# Side-chain changes in a nanobody against a plasmid stabilization system protein

The target was a plasmid stabilization system protein from Myxococcota.

Target sequence: MRVRYSLAAEAELADAVDWYASREDGERLVDRFLREVARVESLAGEGPRAWPEVEPGVRRVVLDRFPFSLIYRIAVDELQVLAVAHHSRRPGYWRDRLG

Starting nanobody sequence, numbered sequentially along the chain: DVQLVESGGGLVQPGGSLRLSCAASGFLSSILLMGWFRQAPGKEREFIGAILRRSNYKFYAVSVKGRFTISRDNSKNTLYLQMNSLRPEDTAVYYCAASLLLVVTPGSFDYWGQGTLVTVSS

The predicted pose of the binder on its target:
């Protein structure tokens, strides 16, 4: 299934990348972070219903070793990433992105 | 959709420099990554480098790190590849590519340009 990031989710991804890049050993941190995002993205695209719903029609997959989750929904012909959510954010803060 | 058009390829001597351009048009808001690949005769496409659309962070293959630089001009929707200290093994068709995904393999990129030939020869 094709995966598409919403504008807000893309911004959150970019912000996370910029933050890790600014850390000591940032190139390594960014590489590991992006590999984990890509791994989860690929798994979700292959098995969109593999992770539990956190609200009707909205699912969450937690990244290994990083304090982030991908929040997504399944549309007709694509998987829509609504958020790249840092675990310190208020649960459900992304609800405005459902339309 | 997205259209990508490369330009700036040509013949250059070893040690020389060349700058490639990739003009992008269409529905660019769907693009997560833009990047460069190359394909030498008889070889598979090789990743060169990429940039996230909304970040200044840039990725480079080890083979070109320190010699090639990616930049962009958002006002022109153009991606650049500055190639310095060119070597004969850099001879290839260079492709601009764009992806909706975060994976930097050829199979993960959704949109491709036609390619521009770079020849590094005495």
């Amino acid at each position: 299934m094709r995966v598409r990031y919403s504008l807000a989710a893309e911004a959150e991804l970019a912000d996370a990348v910029d933050w890790y890049a600014s850390r000591e050993d940032g190139e390594r941190l960014v590489d590991r972070f992006l590999r984990e995002v890509a791994r989860v993205e690929s798994l979700a695209g292959e098995g969109p219903r593999a992770w539990p719903e956190v609200e009707p029609g909205v699912r969450r997959v937690v990244l290994d070793r990083f304090p982030f989750s991908l929040i997504y929904r399944i549309a007709v012909d694509e998987l829509q990433v609504l958020a790249v959510a840092h675990h310190s954010r208020r649960p459900g803060y992304w609800r405005d992105r459902l339309g | 959709d997205v259209q990508l058009v490369e330009s700036g390829g040509g013949l250059v001597q070893p040690g020389g420099s060349l700058r490639l351009s990739c003009a992008a048009s269409g529905f660019l808001s769907s693009i997560l990554l833009m990047g460069w690949f190359r394909q030498a005769p008889g070889k598979e496409r090789e990743f060169i480098g990429a940039i996230l659309r909304r970040s200044n962070y840039k990725f480079y293959a080890v083979s070109v790190k320190g010699r090639f630089t990616i930049s962009r001009d958002n006002s022109k929707n153009t991606l650049y590849l500055q190639m310095n200290s060119l070597r004969p093994e850099d001879t290839a068709v260079y492709y601009c590519a764009a992806s909706l995904l975060l994976v930097v393999t050829p199979g993960s990129f959704d949109y491709w340009g036609q390619g521009t030939l770079v020849t590094v020869s005495s």

Every structure and binding outcome described here was predicted by computation, and none was measured.

## CDR2 and CDR3 at the target surface

The first variant changed binder Ser55 to Arg in CDR2, where the serine had rested against target Ala14 and hydrogen-bonded to Asp18. Predicted binding was weaker than for the starting design. The complex could not be modelled reliably, but arginine may have been too bulky to sit so near the helix, despite its complementary charge.

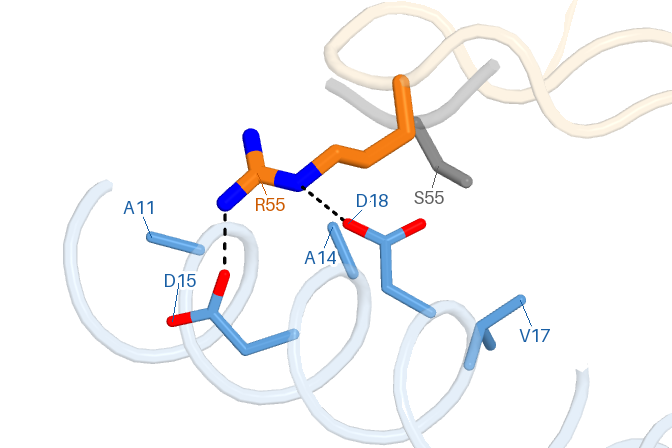
Binder Ser55 to Arg, with the old side chain in gray, the new one in orange and target Ala11, Ala14, Asp15, Val17 and Asp18 in blue. These views use one predicted model apiece and draw its polar contacts as dashes; some don't hold up in repeat predictions, and the text doesn't count them.

Binder Ser55 to Met was combined with Leu101 to His, replacing both the serine beside target Ala14 and Asp18 and a CDR3 leucine that lay against target Val3 and Glu41. The modelled interface was plausibly less stable than that of the starting design. No dependable pose emerged. Crowding at position 55 would again fit, although the histidine could equally have been responsible.

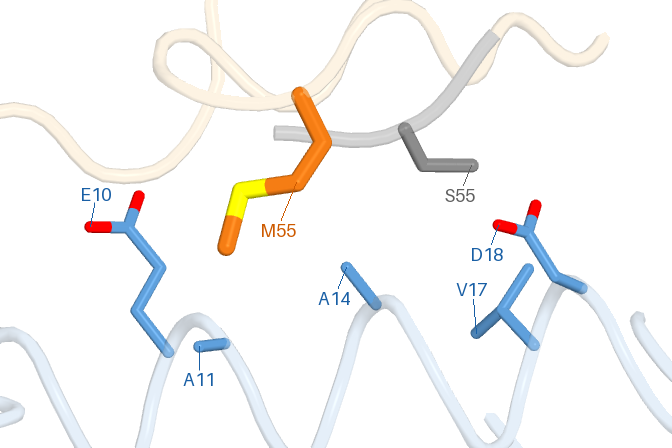
Binder Ser55 to Met beside target Glu10, Ala11, Ala14, Val17 and Asp18.

Another variant paired binder Arg53 to His in CDR2 with Leu100 to Glu in CDR3. The arginine had formed a salt bridge with target Glu10, and the leucine had touched target Arg2. Predicted affinity roughly matched the best design so far. His53 made no persistent contact, while Glu100 formed a salt bridge with target Arg2, so one ion pair was exchanged for another.

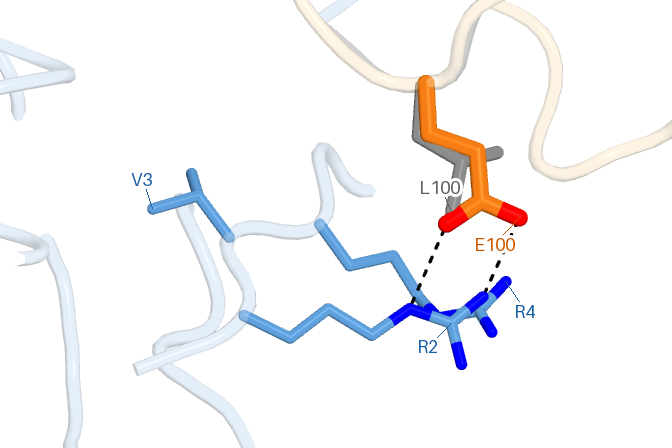
Binder Leu100 to Glu beside target Arg2, Val3 and Arg4.

## The CDR1 edge

Binder Ile31 to Lys altered a CDR1 residue that had only grazed target Glu10. Computed binding was about the same. The lysine lay near the like charge of target Arg2, and binder Asn56 gained a backbone hydrogen bond to target Asp18. Binder Leu32 and Leu102 lost their packing against target Leu13 and Leu34, respectively. These shifts may have offset one another.

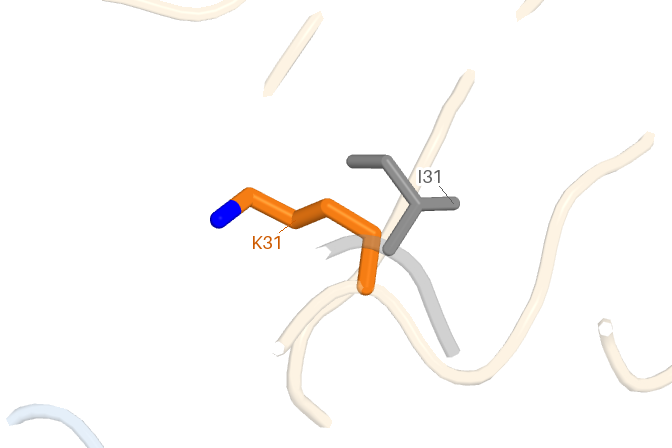
Binder Ile31 to Lys, with no target residue near enough to be drawn.

## Contacts along the target helices

Binder Tyr57 to Asn replaced a CDR2 ring that had covered target Val17, Ala21 and Val30. The interface was predicted to be far less stable, and the binder could not be placed with confidence. A short, polar amide probably could not stand in for a broad aromatic face on this nonpolar patch.

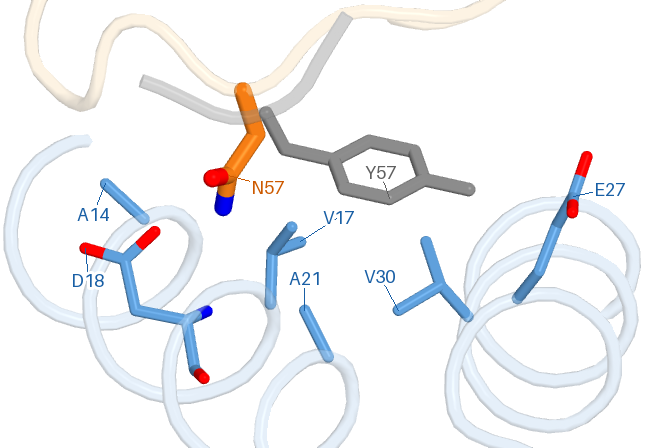
Binder Tyr57 to Asn, superimposed on the earlier design's pose, with target Ala14, Val17, Asp18, Ala21, Glu27 and Val30.

In CDR3, binder Leu102 to Lys replaced a residue nestled against target Leu13, Leu34 and Val37, with a backbone hydrogen bond to Glu41. Expected affinity fell far below that of the best design so far. No reliable pose was obtained, but the likely cost was that of burying a charge among hydrophobic side chains.

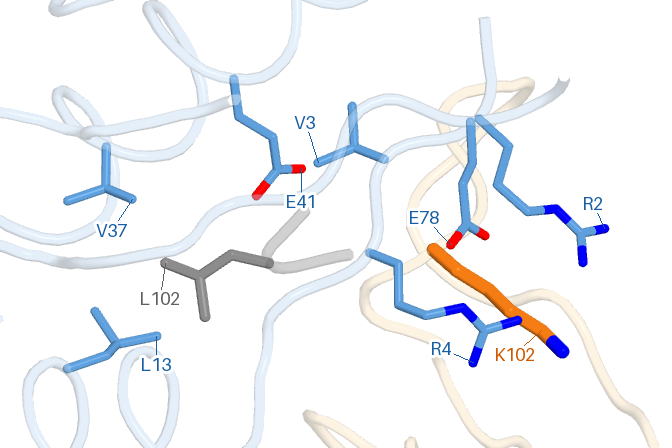
Binder Leu102 to Lys, superimposed on the earlier design's pose, with target Arg2, Val3, Arg4, Leu13, Val37, Glu41 and Glu78.

Binder Arg53 to His was then made alone, replacing the salt-bridge partner of target Glu10. Predicted binding was essentially unchanged. The histidine only brushed Glu10, suggesting that the bridge contributed little, as is common for ion pairs exposed to water. By inference, binder Glu100 had had little loss to make up for in the earlier paired variant.

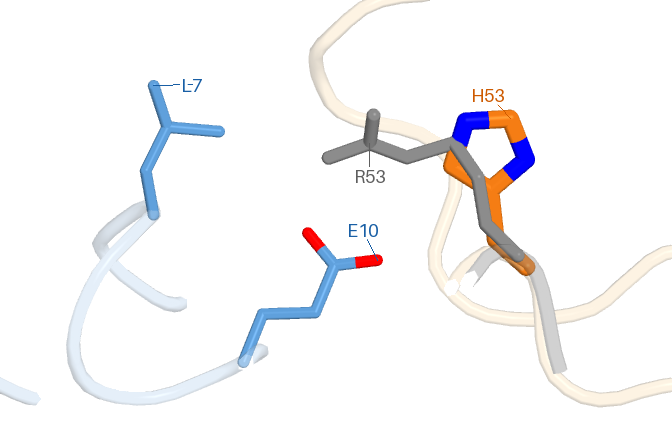
Binder Arg53 to His beside target Leu7 and Glu10.

Binder Leu102 to Asn returned to the leucine that met target Leu13, Leu34 and Val37. The computed interface was plausibly less stable than in the starting design, and its geometry was uncertain. Since a neutral polar residue also fared poorly, though less so than lysine, the site appeared to need hydrophobic packing and not merely the absence of charge.

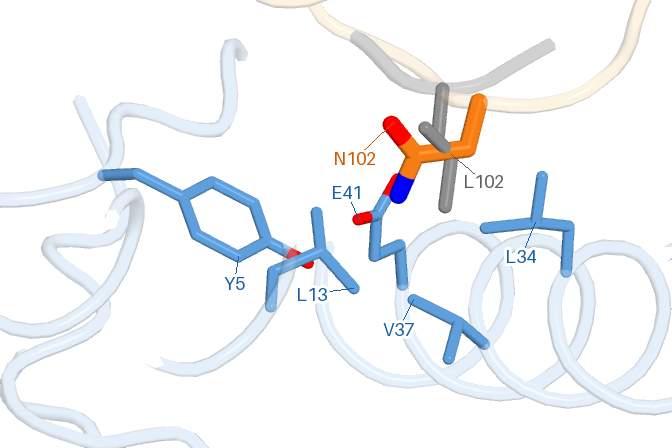
Binder Leu102 to Asn among target Tyr5, Leu13, Leu34, Val37 and Glu41.

## Loops around target Glu10

Binder Leu32 to Arg changed a CDR1 residue in contact with target Tyr5, Glu10 and Leu13. Predicted affinity stayed level with the best design so far. Arg32 kept the contact with Tyr5 and formed salt bridges with target Glu10 and Glu41. However, binder Arg53 lost its bridge to Glu10, and binder Leu101 no longer packed against target Val3 and Glu41. The arginine seemed to displace existing interactions as it made its own.

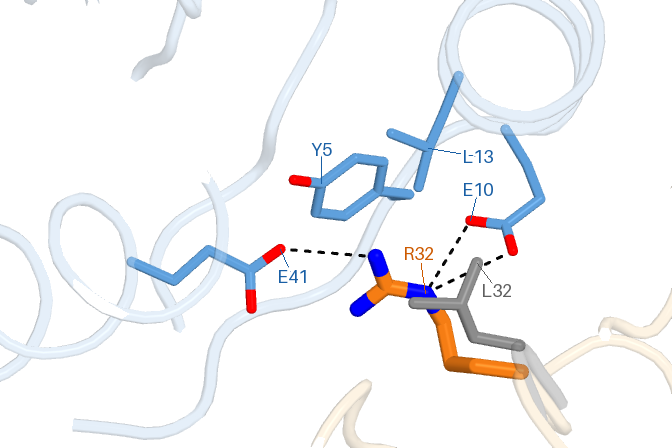
Binder Leu32 to Arg among target Tyr5, Glu10, Leu13 and Glu41.

Binder Ser29 to Leu in CDR1 accompanied Arg54 to Lys in CDR2. The serine had scarcely reached target Glu10, whereas the arginine had lain across Glu10 and Ala11. Modelled binding was about the same. Leu29 met target Leu7 and Lys54 retained only Glu10, while binder Leu32 lost contact with target Leu13. Small gains and losses in packing may have cancelled, and the starting sequence remained the best design so far.

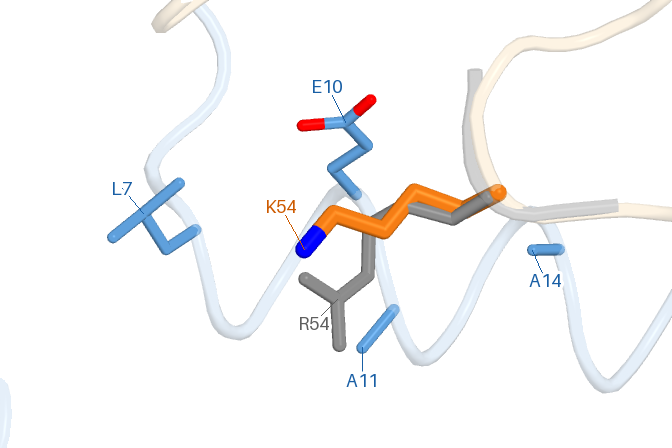
Binder Arg54 to Lys beside target Leu7, Glu10, Ala11 and Ala14.

## CDR3 beside the target strand

Binder Leu101 to Gly removed the side chain that had leaned on target Val3, in the strand, and Glu41, in a helix. The interface was predicted to be far more stable, and the change was carried forward. Gly101 made only glancing contact with target Val3, Tyr5 and Glu41, while binder Tyr57 gained packing against target Leu34. These contacts hardly explained so large an effect. Glycine may have relieved crowding or allowed a backbone conformation that seated the loop better.

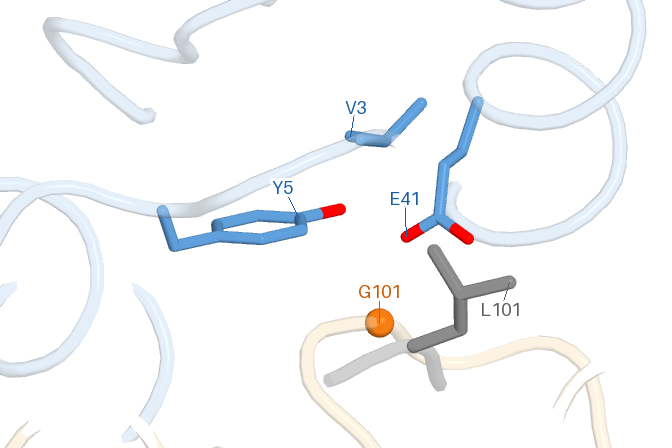
Binder Leu101 to Gly beside target Val3, Tyr5 and Glu41.

## The rim of the interface

On the Gly101 background, binder Lys58 to Thr altered a CDR2 residue with no lasting target contact. Predicted binding was stronger, and this variant became the best design so far. Thr58 likewise made no stable contact, although binder Arg54 now reached target Ala14. The effect was presumably indirect, perhaps because the branched threonine steadied the backbone between binder Tyr57 and Phe59.

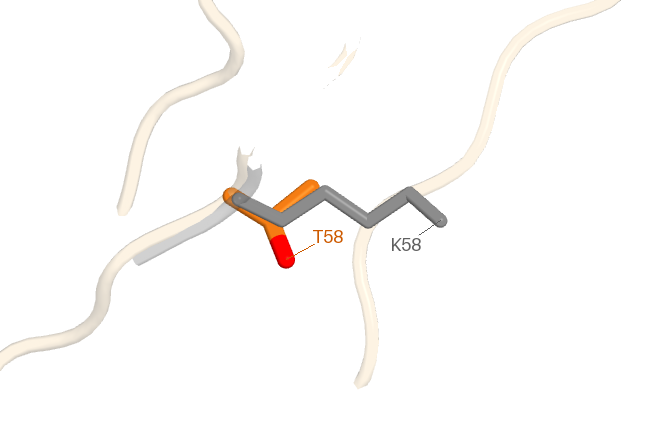
Binder Lys58 to Thr, with no target residue near enough to be drawn.

With Gly101 and Thr58 in place, binder Ser99 to Gly changed a CDR3 residue that had not engaged the target. The modelled interface was plausibly as stable as before, and the serine was retained. Gly99 formed no persistent contact either, suggesting that extra flexibility was not useful everywhere in this loop.

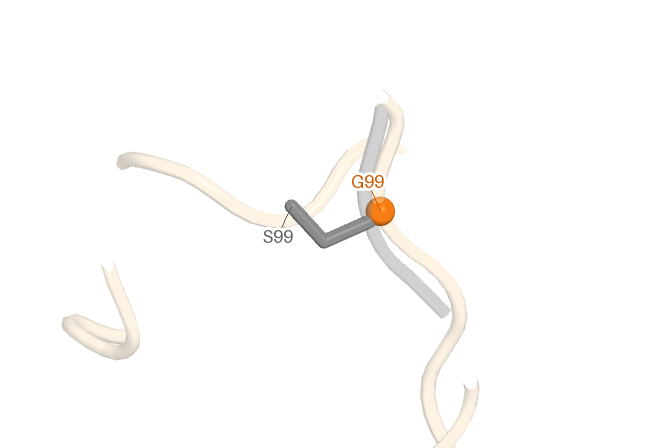
Binder Ser99 to Gly, with no target residue close enough to appear.

Binder Arg54 to Lys was next made alone, with the arginine now spanning target Glu10, Ala11 and Ala14. Computed affinity approximately matched the best design so far, which kept its arginine. Lysine preserved the contacts with Glu10 and Ala14 but not Ala11, so either long, positive side chain appeared adequate.

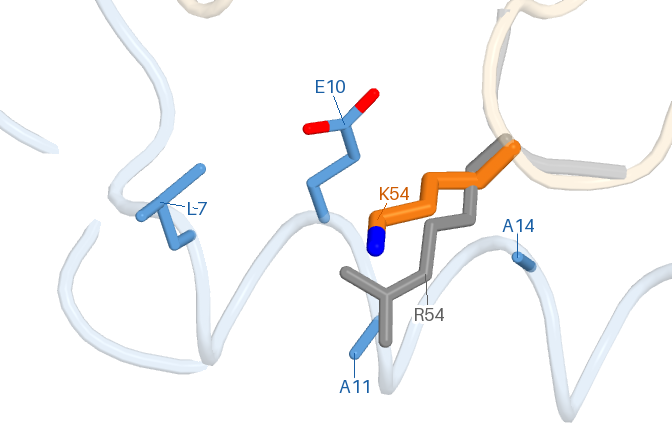
Binder Arg54 to Lys with target Leu7, Glu10, Ala11 and Ala14.

Binder Ser29 to Leu was also examined alone, at a point where the serine lightly touched target Leu7 and Glu10. Predicted binding was much the same, and the change was not kept. Leucine made the same marginal contacts, probably because the position was too peripheral to bury a larger side chain.

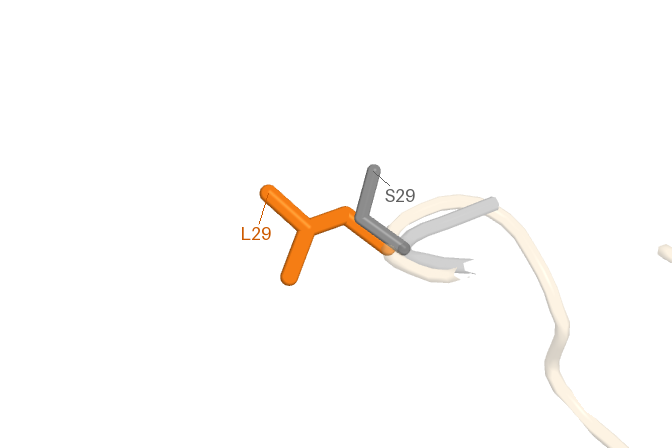
Binder Ser29 to Leu, with no target residue near enough to be drawn.

Binder Asn56 to Gly in CDR2 was combined with Asp110 to Ala in CDR3. The asparagine had made no consistent target contact, while the aspartate had formed a salt bridge with target Arg2. The predicted interface was plausibly more stable, and both changes were kept. Gly56 still had no steady partner, and Ala110 packed against Arg2. Binder Leu100 left Arg2 and gained a backbone-to-backbone hydrogen bond with target Tyr5. Binder Val103 gained packing against target Glu41, while binder Leu52 lost contact with target Val17. Releasing the salt bridge may have let CDR3 settle along the strand, or glycine may have eased the CDR2 turn, but neither change was tested alone.

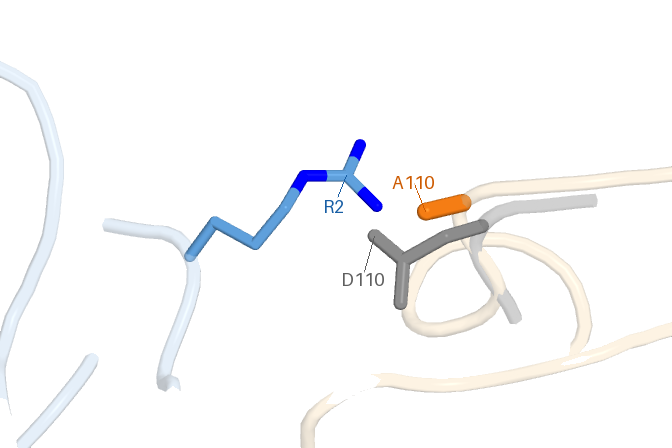
Binder Asp110 to Ala beside target Arg2.

## The interface as a whole

The best design overall carried Asn56 to Gly, Lys58 to Thr, Leu101 to Gly and Asp110 to Ala. Its predicted binding was far stronger than that of the starting design, and its interface was modelled with confidence.

Final sequence: DVQLVESGGGLVQPGGSLRLSCAASGFLSSILLMGWFRQAPGKEREFIGAILRRSGYTFYAVSVKGRFTISRDNSKNTLYLQMNSLRPEDTAVYYCAASLGLVVTPGSFAYWGQGTLVTVSS

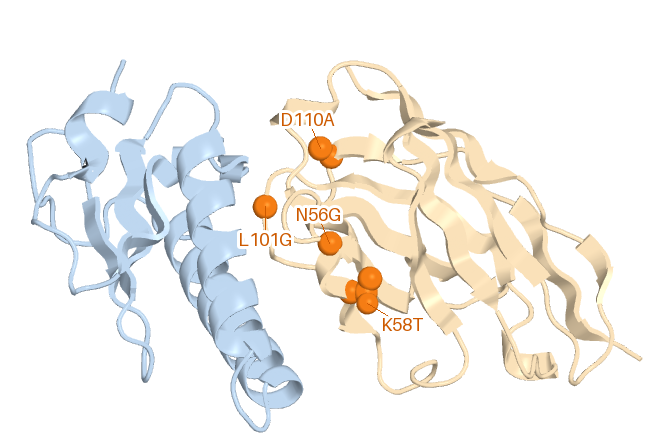
The final complex, with the target in pale blue, the binder in pale orange and the side chains that differ from the start as orange spheres.

The predictions favored hydrophobic cover for the target helices. Binder Tyr57 supplied an aromatic ring over target Val17, Val30 and Leu34, with a hydrogen bond to Asp31, and binder Leu102 supplied an aliphatic side chain against target Leu34, Val37 and Ala38. Binder Leu32, Leu52, Phe59 and Val103 extended the packing. Backbone hydrogen bonds tied binder Leu100 to target Tyr5, and binder Leu102 and Val103 to target Glu41.

Around this core, the predictions favored a small residue at binder position 55, glycine at 101, threonine at 58, and Gly56 together with Ala110. Salt bridges remained from binder Arg53 to target Glu10 and from binder Lys65 to target Glu27, but the former appeared dispensable, the latter was untested, and variants with new bridges brought no predicted gain. The changes to avoid were a long side chain at 55 and, above all, a small polar residue at 57 or a polar or charged one at 102.